# Fitting a Nanobody to the Strand and Helix of a DUF2922 Protein

A surface that mixes hydrophobic and charged groups poses a double problem. A binder must shield the nonpolar side chains from water, yet compensate any polar group that loses its water in the process. The DUF2922 domain-containing protein from Eubacteriales presented such a surface, built from β-strands, a helix and adjoining loops.

The target sequence was: MVEKSLVMGFENELGKKVNVSVKDVIDEVTSDKANEIMDLIVSKKVFKTDGGFLVKKVSCGIVTKETTEISIR

The starting nanobody sequence was: QLQLVESGGGLVQPGGSLRLSCEASGFVSGIILTYWYRQAPGKQRELVAFITGDGRIGYADSVKGRFTISRDNAKNTVYLQMNSLRPEDTAIYYCVTISRESGSYEAYWGKGTPVTVSS

Computed backbone of the complex, before any changes:
């Protein structure tokens, strides 16, 4: 089983890294929405973590997870 | 898994009203932020309004006094009441919900609901 997630990485006011994830993504449309969401989160200060607002975009990528089941006896 | 469905868009004359809905269904937990943004053809995407899980609300200057965001916790639905609509409000409206799930943040978004305001 292969799962794809969009992971948007930020830095909060305390300098801690915070990820926001979207599961089961479709590449091209999701990338446009990701950039918009990241920009809104940082520029409009609408999302506060325990370490403060997210103040810096640091990464954006697709994470692929493959699970191969092994039979249990 | 959380599923978002936007609805309530349509064609309306200037001065009219529409109520958009952003319904979260399926496995719903830990919602900390829902917001609406819009995009008209050839225009930059624009934040319209937001509501946090603890009830804080904000609006873009372009819609203050005309739009009201609200939440019905029993239905897991966020509403955008749009009054005194103008042609420049014409856009596709999207909602985004962010939840906190076991120490991580998950975002969900829908396909959008189109709104056309024309005389």
């Amino acid at each position: 089983m292969v799962e794809k997630s969009l992971v948007m990485g930020f830095e909060n006011e305390l300098g801690k890294k915070v990820n926001v994830s979207v599961k089961d993504v479709i590449d091209e449309v999701t990338s446009d929405k990701a950039n918009e969401i990241m920009d809104l989160i940082v520029s409009k200060k609408v999302f506060k973590t325990d370490g403060g607002f997210l103040v810096k975009k640091v990464s954006c990528g697709i994470v692929t997870k493959e699970t191969t089941e092994i039979s249990i006896r | 898994q959380l599923q978002l469905v936007e609805s309530g868009g349509g064609l309306v004359q200037p001065g009219g009203s529409l109520r958009l809905s952003c319904e979260a269904s399926g496995f719903v937990s830990g919602i900390i932020l829902t917001y609406w943004y819009r995009q008209a053809p050839g225009k930059q995407r624009e934040l319209v309004a937001f509501i946090t899980g603890d009830g804080r609300i904000g609006y873009a200057d372009s819609v203050k006094g005309r739009f009201t965001i609200s939440r019905d916790n029993a239905k897991n639905t966020v509403y955008l009441q749009m009054n005194s609509l103008r042609p420049e409000d014409t856009a596709i409206y999207y909602c985004v919900t962010i939840s906190r799930e076991s120490g991580s943040y998950e975002a969900y978004w829908g396909k959008g609901t189109p709104v056309t305001v024309s005389s």

Residues are numbered sequentially along each chain, without an antibody numbering scheme, and CDR1 to CDR3 denote the nanobody's variable loops. All structures and outcomes reflect a computational model's reading of the interface, and none was measured in a laboratory. Each trial made one replacement in the working design, the most favorable nanobody up to that point, and was compared with it.

## Trial 1: Ile32→Val

Ile32, in CDR1, rested against the target's Phe47, and valine shortened it by one carbon. The replacement was predicted to be neutral and was not kept. Val32 still reached Phe47, which suggests that the extra carbon was dispensable. Elsewhere, the binder's Arg56 gained a hydrogen bond to the backbone of target Val46, and its Arg100 a salt bridge with target Asp50, without evident benefit.

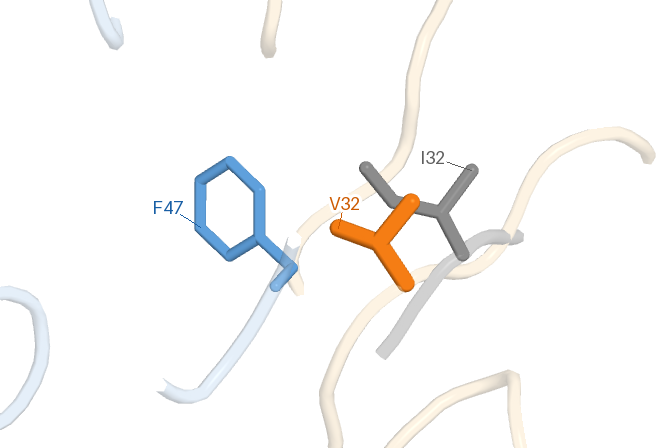
Ile32→Val beside target Phe47, with the old side chain in gray, the new one in orange and the target residue in blue. Here and below, any dashes link polar atoms that lie close in one sampled model; some don't hold up in repeat predictions, and the text doesn't count them.

## Trial 2: Arg100→Lys

Arg100, in CDR3, only grazed the target's Asp50. With lysine in its place, predicted affinity was essentially unchanged, and the working design stayed as it was. Lys100 made the same marginal contact, so the form of the positive group probably mattered little.

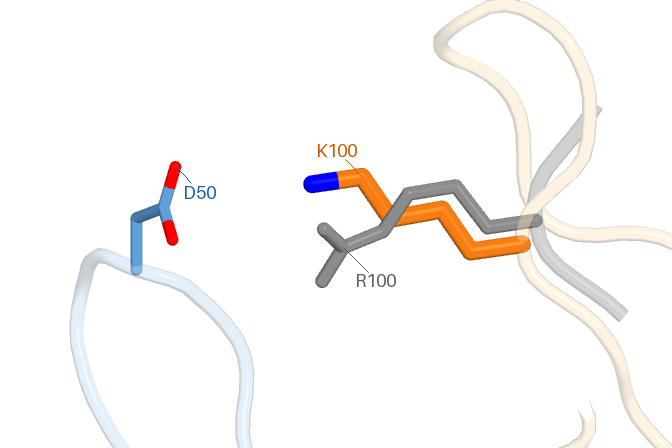
Arg100→Lys near target Asp50.

## Trial 3: Gly30→Ser

Serine added a small polar side chain at Gly30, a CDR1 position with no consistent target contact. By the model, the variant was about equally likely to bind, and glycine was retained. Ser30 found no partner either. The binder's Glu106 gained a salt bridge with target Lys23, and its Trp109 reached target Val29, but these additions left the outcome unaffected.

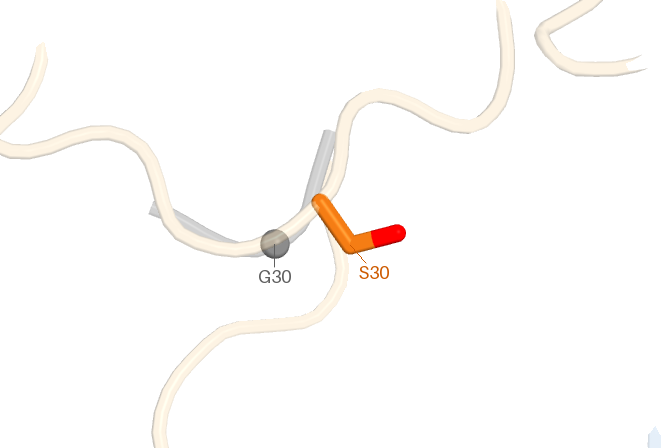
Gly30→Ser, with no target residue near enough to be shown.

## Trial 4: Glu106→Gln

Glu106, in CDR3, lay against the target's Lys23, and glutamine removed its charge while preserving its shape. This was expected neither to help nor to hurt, and it was not adopted. Gln106 lay against Lys23 too, suggesting that the contact did not depend on charge in this design.

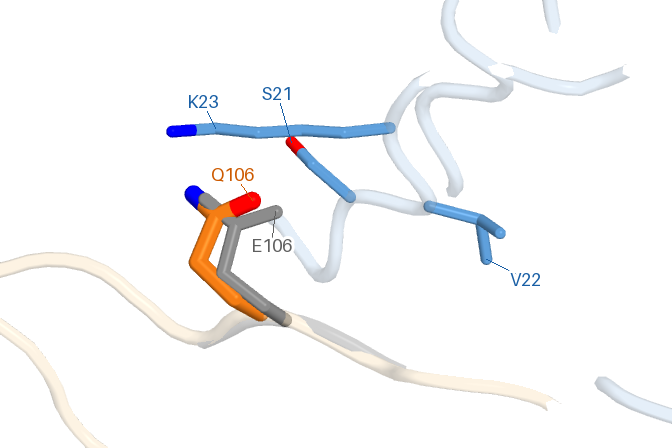
Glu106→Gln alongside target Ser21, Val22 and Lys23.

## Trial 5: Tyr105→Val

Tyr105, in CDR3, touched the target's Val18, Val20, Phe47 and Thr49, while its backbone hydrogen-bonded to that of target Ser21. Replacing it with valine was predicted to destabilize the complex severely, so tyrosine stayed. The model could no longer place the nanobody reliably. A short, branched side chain probably could not span the strand and loop residues that the ring had covered.

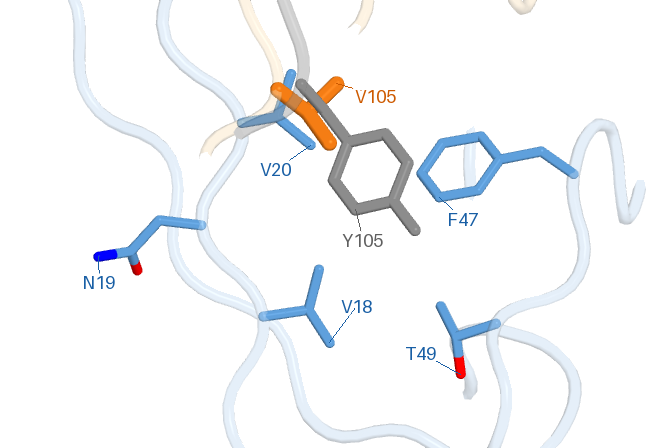
Tyr105→Val among target Val18, Asn19, Val20, Phe47 and Thr49.

## Trial 6: Leu33→Asp

Leu33, in CDR1, sat against the target's Val46 and Phe47, and aspartate substituted a carboxylate for its hydrocarbon tip. Predicted affinity decreased sharply, and the variant was discarded. No dependable binding geometry emerged. The likely cause was the cost of stripping water from a charge beside nonpolar side chains that offered nothing in return.

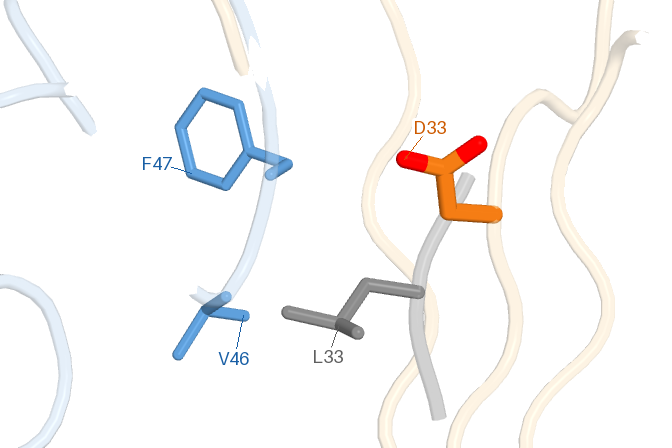
Leu33→Asp beside target Val46 and Phe47.

## Trial 7: Gly58→Glu

Gly58, in CDR2, made no lasting contact with the target. Introducing glutamate was predicted to be beneficial, and this variant became the working design. Glu58 just reached the target's Lys44, while the binder's Glu106 formed a salt bridge with target Lys23. That bridge had also appeared in trial 3 without benefit, so attraction between Glu58 and Lys44 was the more plausible explanation, although their contact was slight.

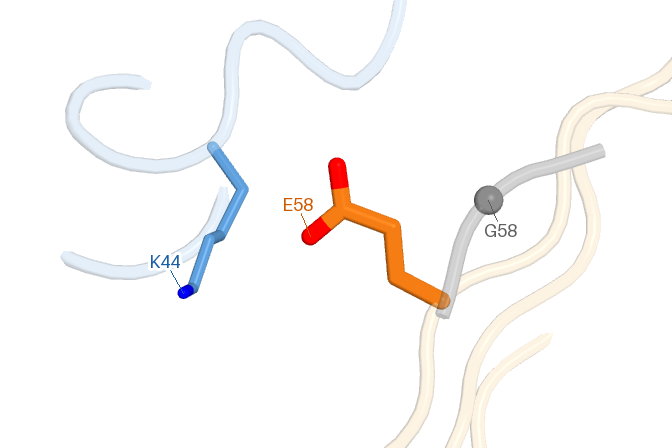
Gly58→Glu near target Lys44.

## Trial 8: Arg56→Asn

In the new working design, Arg56 of CDR2 donated hydrogen bonds to the backbone of the target's Lys44 and Lys45, where the helix gives way to a loop. Asparagine made the nanobody less likely to bind, by the model, and was rejected. Asn56 had no stable contact with the target. Its amide can donate hydrogen bonds, but the side chain was probably too short to deliver them.

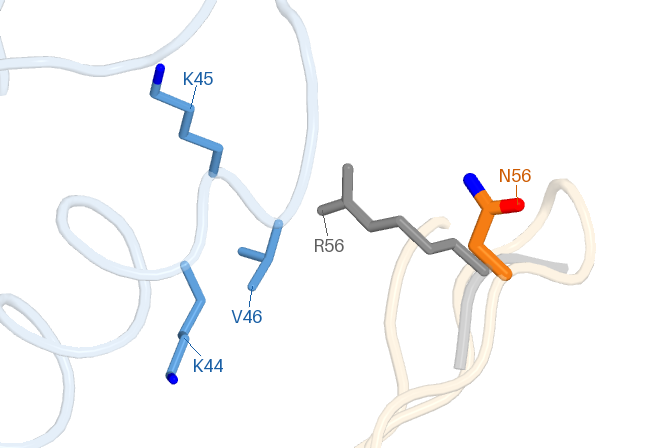
Arg56→Asn with target Lys44, Lys45 and Val46.

## Trial 9: Ile32→Val

Ile32, still against the target's Phe47, was again replaced by valine, now in a nanobody carrying Glu58. Predicted affinity increased, and Val32 was carried forward. It kept the Phe47 contact, while salt bridges formed from binder Glu58 to target Lys44 and from binder Arg100 to target Asp50.

The local contact did not explain the difference from trial 1, where the Arg100 bridge had also appeared. Perhaps the smaller residue let the nanobody settle in a way that paid off only when Glu58 was available to pair with Lys44. The value of a replacement can depend on the sequence around it.

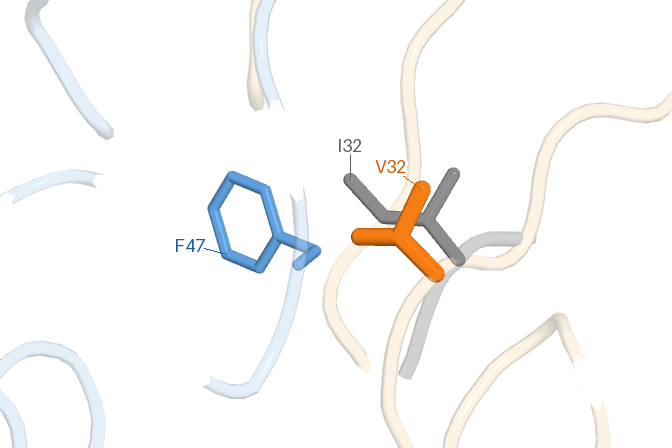
Ile32→Val next to target Phe47.

## Trial 10: Glu58→Arg

Arginine reversed the charge of Glu58, the salt-bridge partner of the target's Lys44. The replacement was predicted to be strongly deleterious, and glutamate remained. Arg58 held no steady contact, and nearby packing shifted. The binder's Leu47 moved from target Leu40 to Lys44, its Phe50 lost Lys44, its Thr52 lost Val46, and its Leu33 gained Phe47. Repulsion from Lys44 may have disturbed this whole side of the interface.

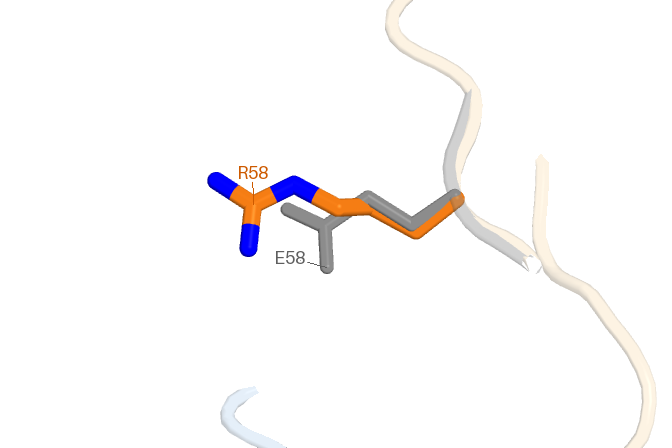
Glu58→Arg, with the old binder superimposed on the new pose and no target residue close enough to be shown.

## Trial 11: Tyr105→His

Histidine put a smaller, more polar ring in place of Tyr105, which covered the target's Val18, Val20, Phe47 and Thr49. The change was expected to hurt and was not kept. His105 preserved the contacts with Val20 and Phe47 and the backbone bond to target Ser21, but lost Val18 and Thr49. Reduced coverage of this patch probably accounted for the decline.

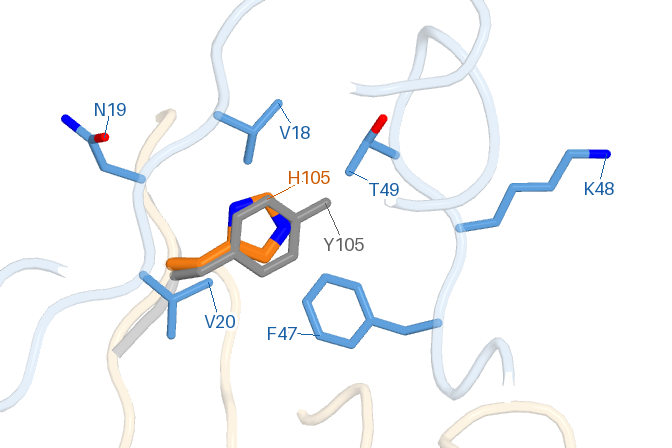
Tyr105→His with target residues including Val18, Val20, Phe47 and Thr49.

## Trial 12: Tyr105→Ser

Serine retained a hydroxyl group at position 105 but removed the ring that lay across the target's strand and loop. By the model, this nanobody was far less likely to bind, and the working design was unchanged. As with valine, no reliable pose was found. A hydroxyl so near the backbone apparently could not substitute for the ring's broad surface.

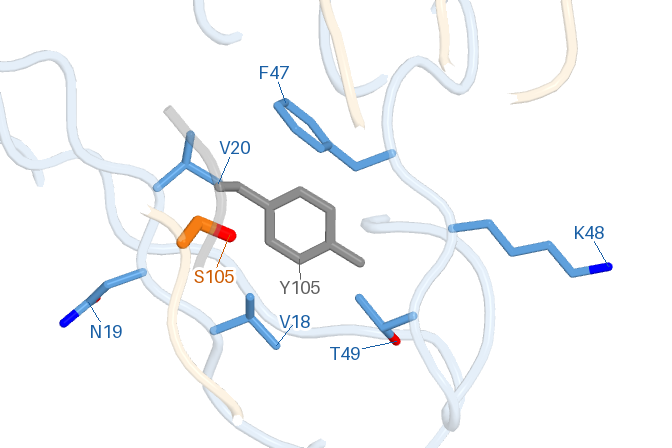
Tyr105→Ser amid target residues including Val18, Val20, Phe47 and Thr49.

## Trial 13: Tyr105→Leu

Leucine offered a sizable aliphatic side chain to the largely nonpolar patch beneath Tyr105. A large decrease in predicted affinity followed, so tyrosine was retained. Leu105 kept the target's Val20 and Phe47 and the backbone bond to Ser21, but missed Val18 and Thr49. The bridge from binder Arg100 to target Asp50 also disappeared. Histidine had made the same local contacts at less cost, suggesting that a flat ring mattered more than hydrophobicity alone.

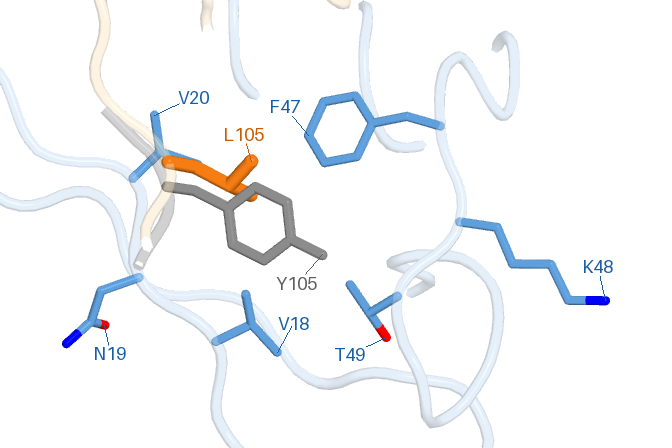
Tyr105→Leu beside target residues including Val18, Val20, Phe47 and Thr49.

## Trial 14: Arg56→Tyr

Arg56, hydrogen-bonded to the backbone of target Lys44 and Lys45, was exchanged for tyrosine. This was predicted to destabilize the complex greatly, and arginine stayed. Tyr56 made no persistent target contact, and a contact gained between binder Leu33 and target Phe47 did not compensate. A rigid, neutral phenol presumably could not reproduce the flexible reach and charged donor group of arginine.

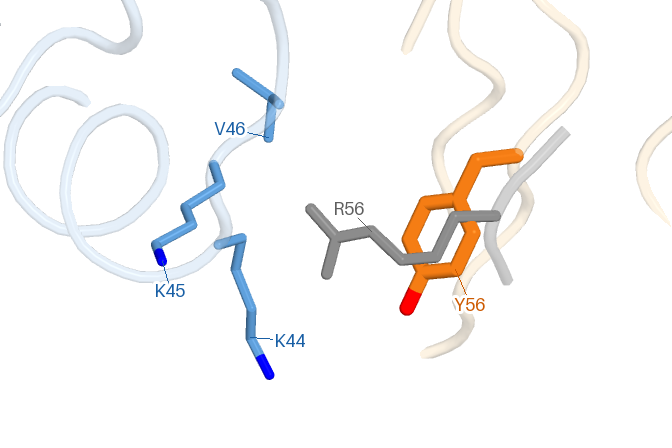
Arg56→Tyr near target Lys44, Lys45 and Val46.

## Trial 15: Ala107→Leu

Ala107, in CDR3, engaged the target only through a backbone-to-backbone hydrogen bond with Ser21. Enlarging it to leucine was predicted to stabilize the complex, and Leu107 entered the working design. The hydrogen bond persisted, and the side chain now rested on the target's Val20 and Val22. Alternate residues of a β-strand point the same way, so these valines form a continuous nonpolar surface. Leucine probably buried what alanine's methyl group could not reach.

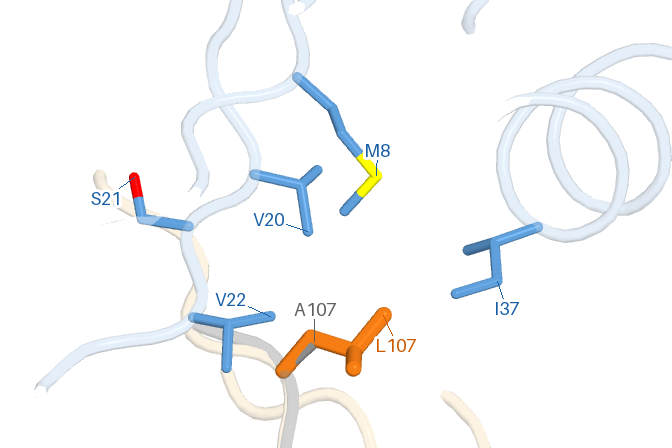
Ala107→Leu with target Met8, Val20, Ser21, Val22 and Ile37.

## Trial 16: Tyr105→Gln

With Leu107 in place, Tyr105 still touched the target's Val18, Val20, Phe47 and Thr49. Its replacement by glutamine was expected to hurt considerably and was rejected. Gln105 retained only Val20, Phe47 and the backbone bond to target Ser21. In addition, binder Glu58 lost its bridge to target Lys44, and binder Ile98 lost target Val20. The flexible amide seemed a poor substitute for an aromatic face.

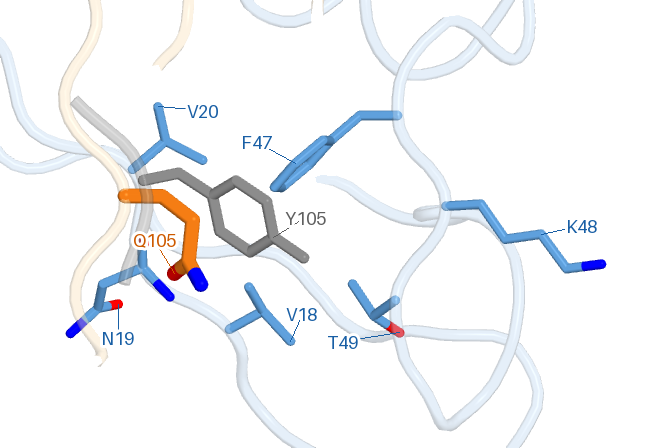
Tyr105→Gln among target residues including Val18, Val20, Phe47 and Thr49.

## Trial 17: Arg56→Gln

Glutamine, one carbon longer than asparagine, replaced the Arg56 that bonded to the backbone of target Lys44 and Lys45. The change was predicted to be highly deleterious and was not adopted. Gln56 found no steady partner, the binder's Phe50 and Glu58 lost their interactions with target Lys44, and its Thr52 left target Val46. Arginine's length and charge may therefore have helped hold CDR2 against the end of the helix.

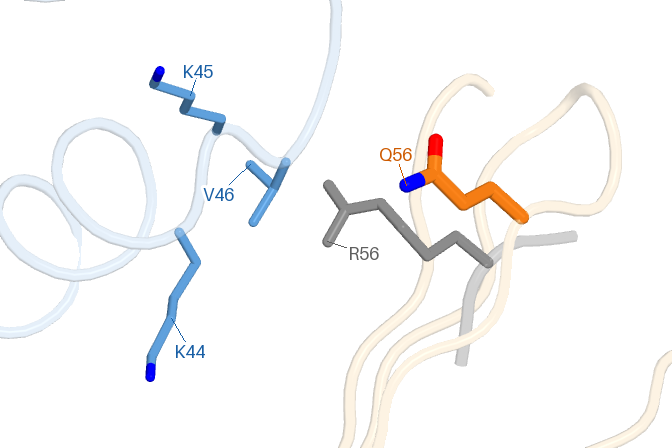
Arg56→Gln beside target Lys44, Lys45 and Val46.

## The design with Ile32→Val, Gly58→Glu and Ala107→Leu

The best design of the series was the one formed in trial 15, which combined Val32, Glu58 and Leu107. By the model, it was far more likely to bind than the starting nanobody, and its interface was predicted with confidence.

Its sequence was: QLQLVESGGGLVQPGGSLRLSCEASGFVSGIVLTYWYRQAPGKQRELVAFITGDGRIEYADSVKGRFTISRDNAKNTVYLQMNSLRPEDTAIYYCVTISRESGSYELYWGKGTPVTVSS

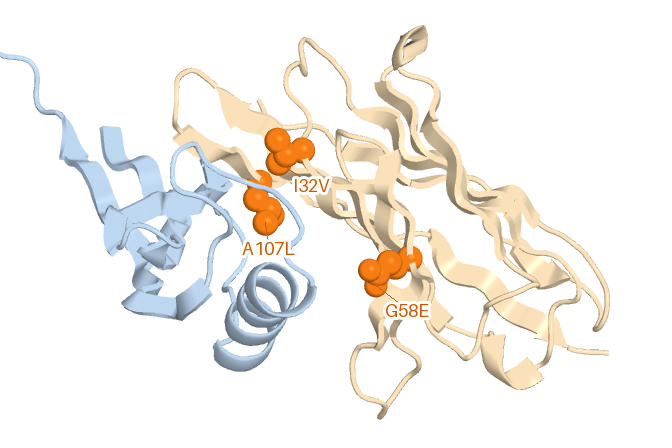
The final complex, with the target in pale blue, the binder in pale orange and the side chains changed by Ile32→Val, Gly58→Glu and Ala107→Leu as orange spheres.

## What this target asks of a binder

Along the target's strand, the predictions favored a CDR3 that paired its backbone with Ser21 and covered the neighboring valines. Binder position 105 called for a large aromatic side chain, with tyrosine preferred to every alternative tried, and position 107 did better with leucine than with alanine. The binder's Val32, Leu33 and Ile98 supplied nonpolar contacts to the target loop bearing Val46 and Phe47. Framework residues Arg45, Leu47 and Trp109 met the helix, although they, like Ile98, were never varied.

At the end of that helix, the predictions favored specific polar partners: arginine at binder position 56 for the backbone of target Lys44 and Lys45, and glutamate at 58 for the charge of Lys44. Binder positions 30, 100 and 106 tolerated the conservative replacements tried. The changes to avoid, by the model, were a smaller or nonaromatic residue at 105, a carboxylate at 33, a neutral substitute for arginine at 56, and a positive charge at 58.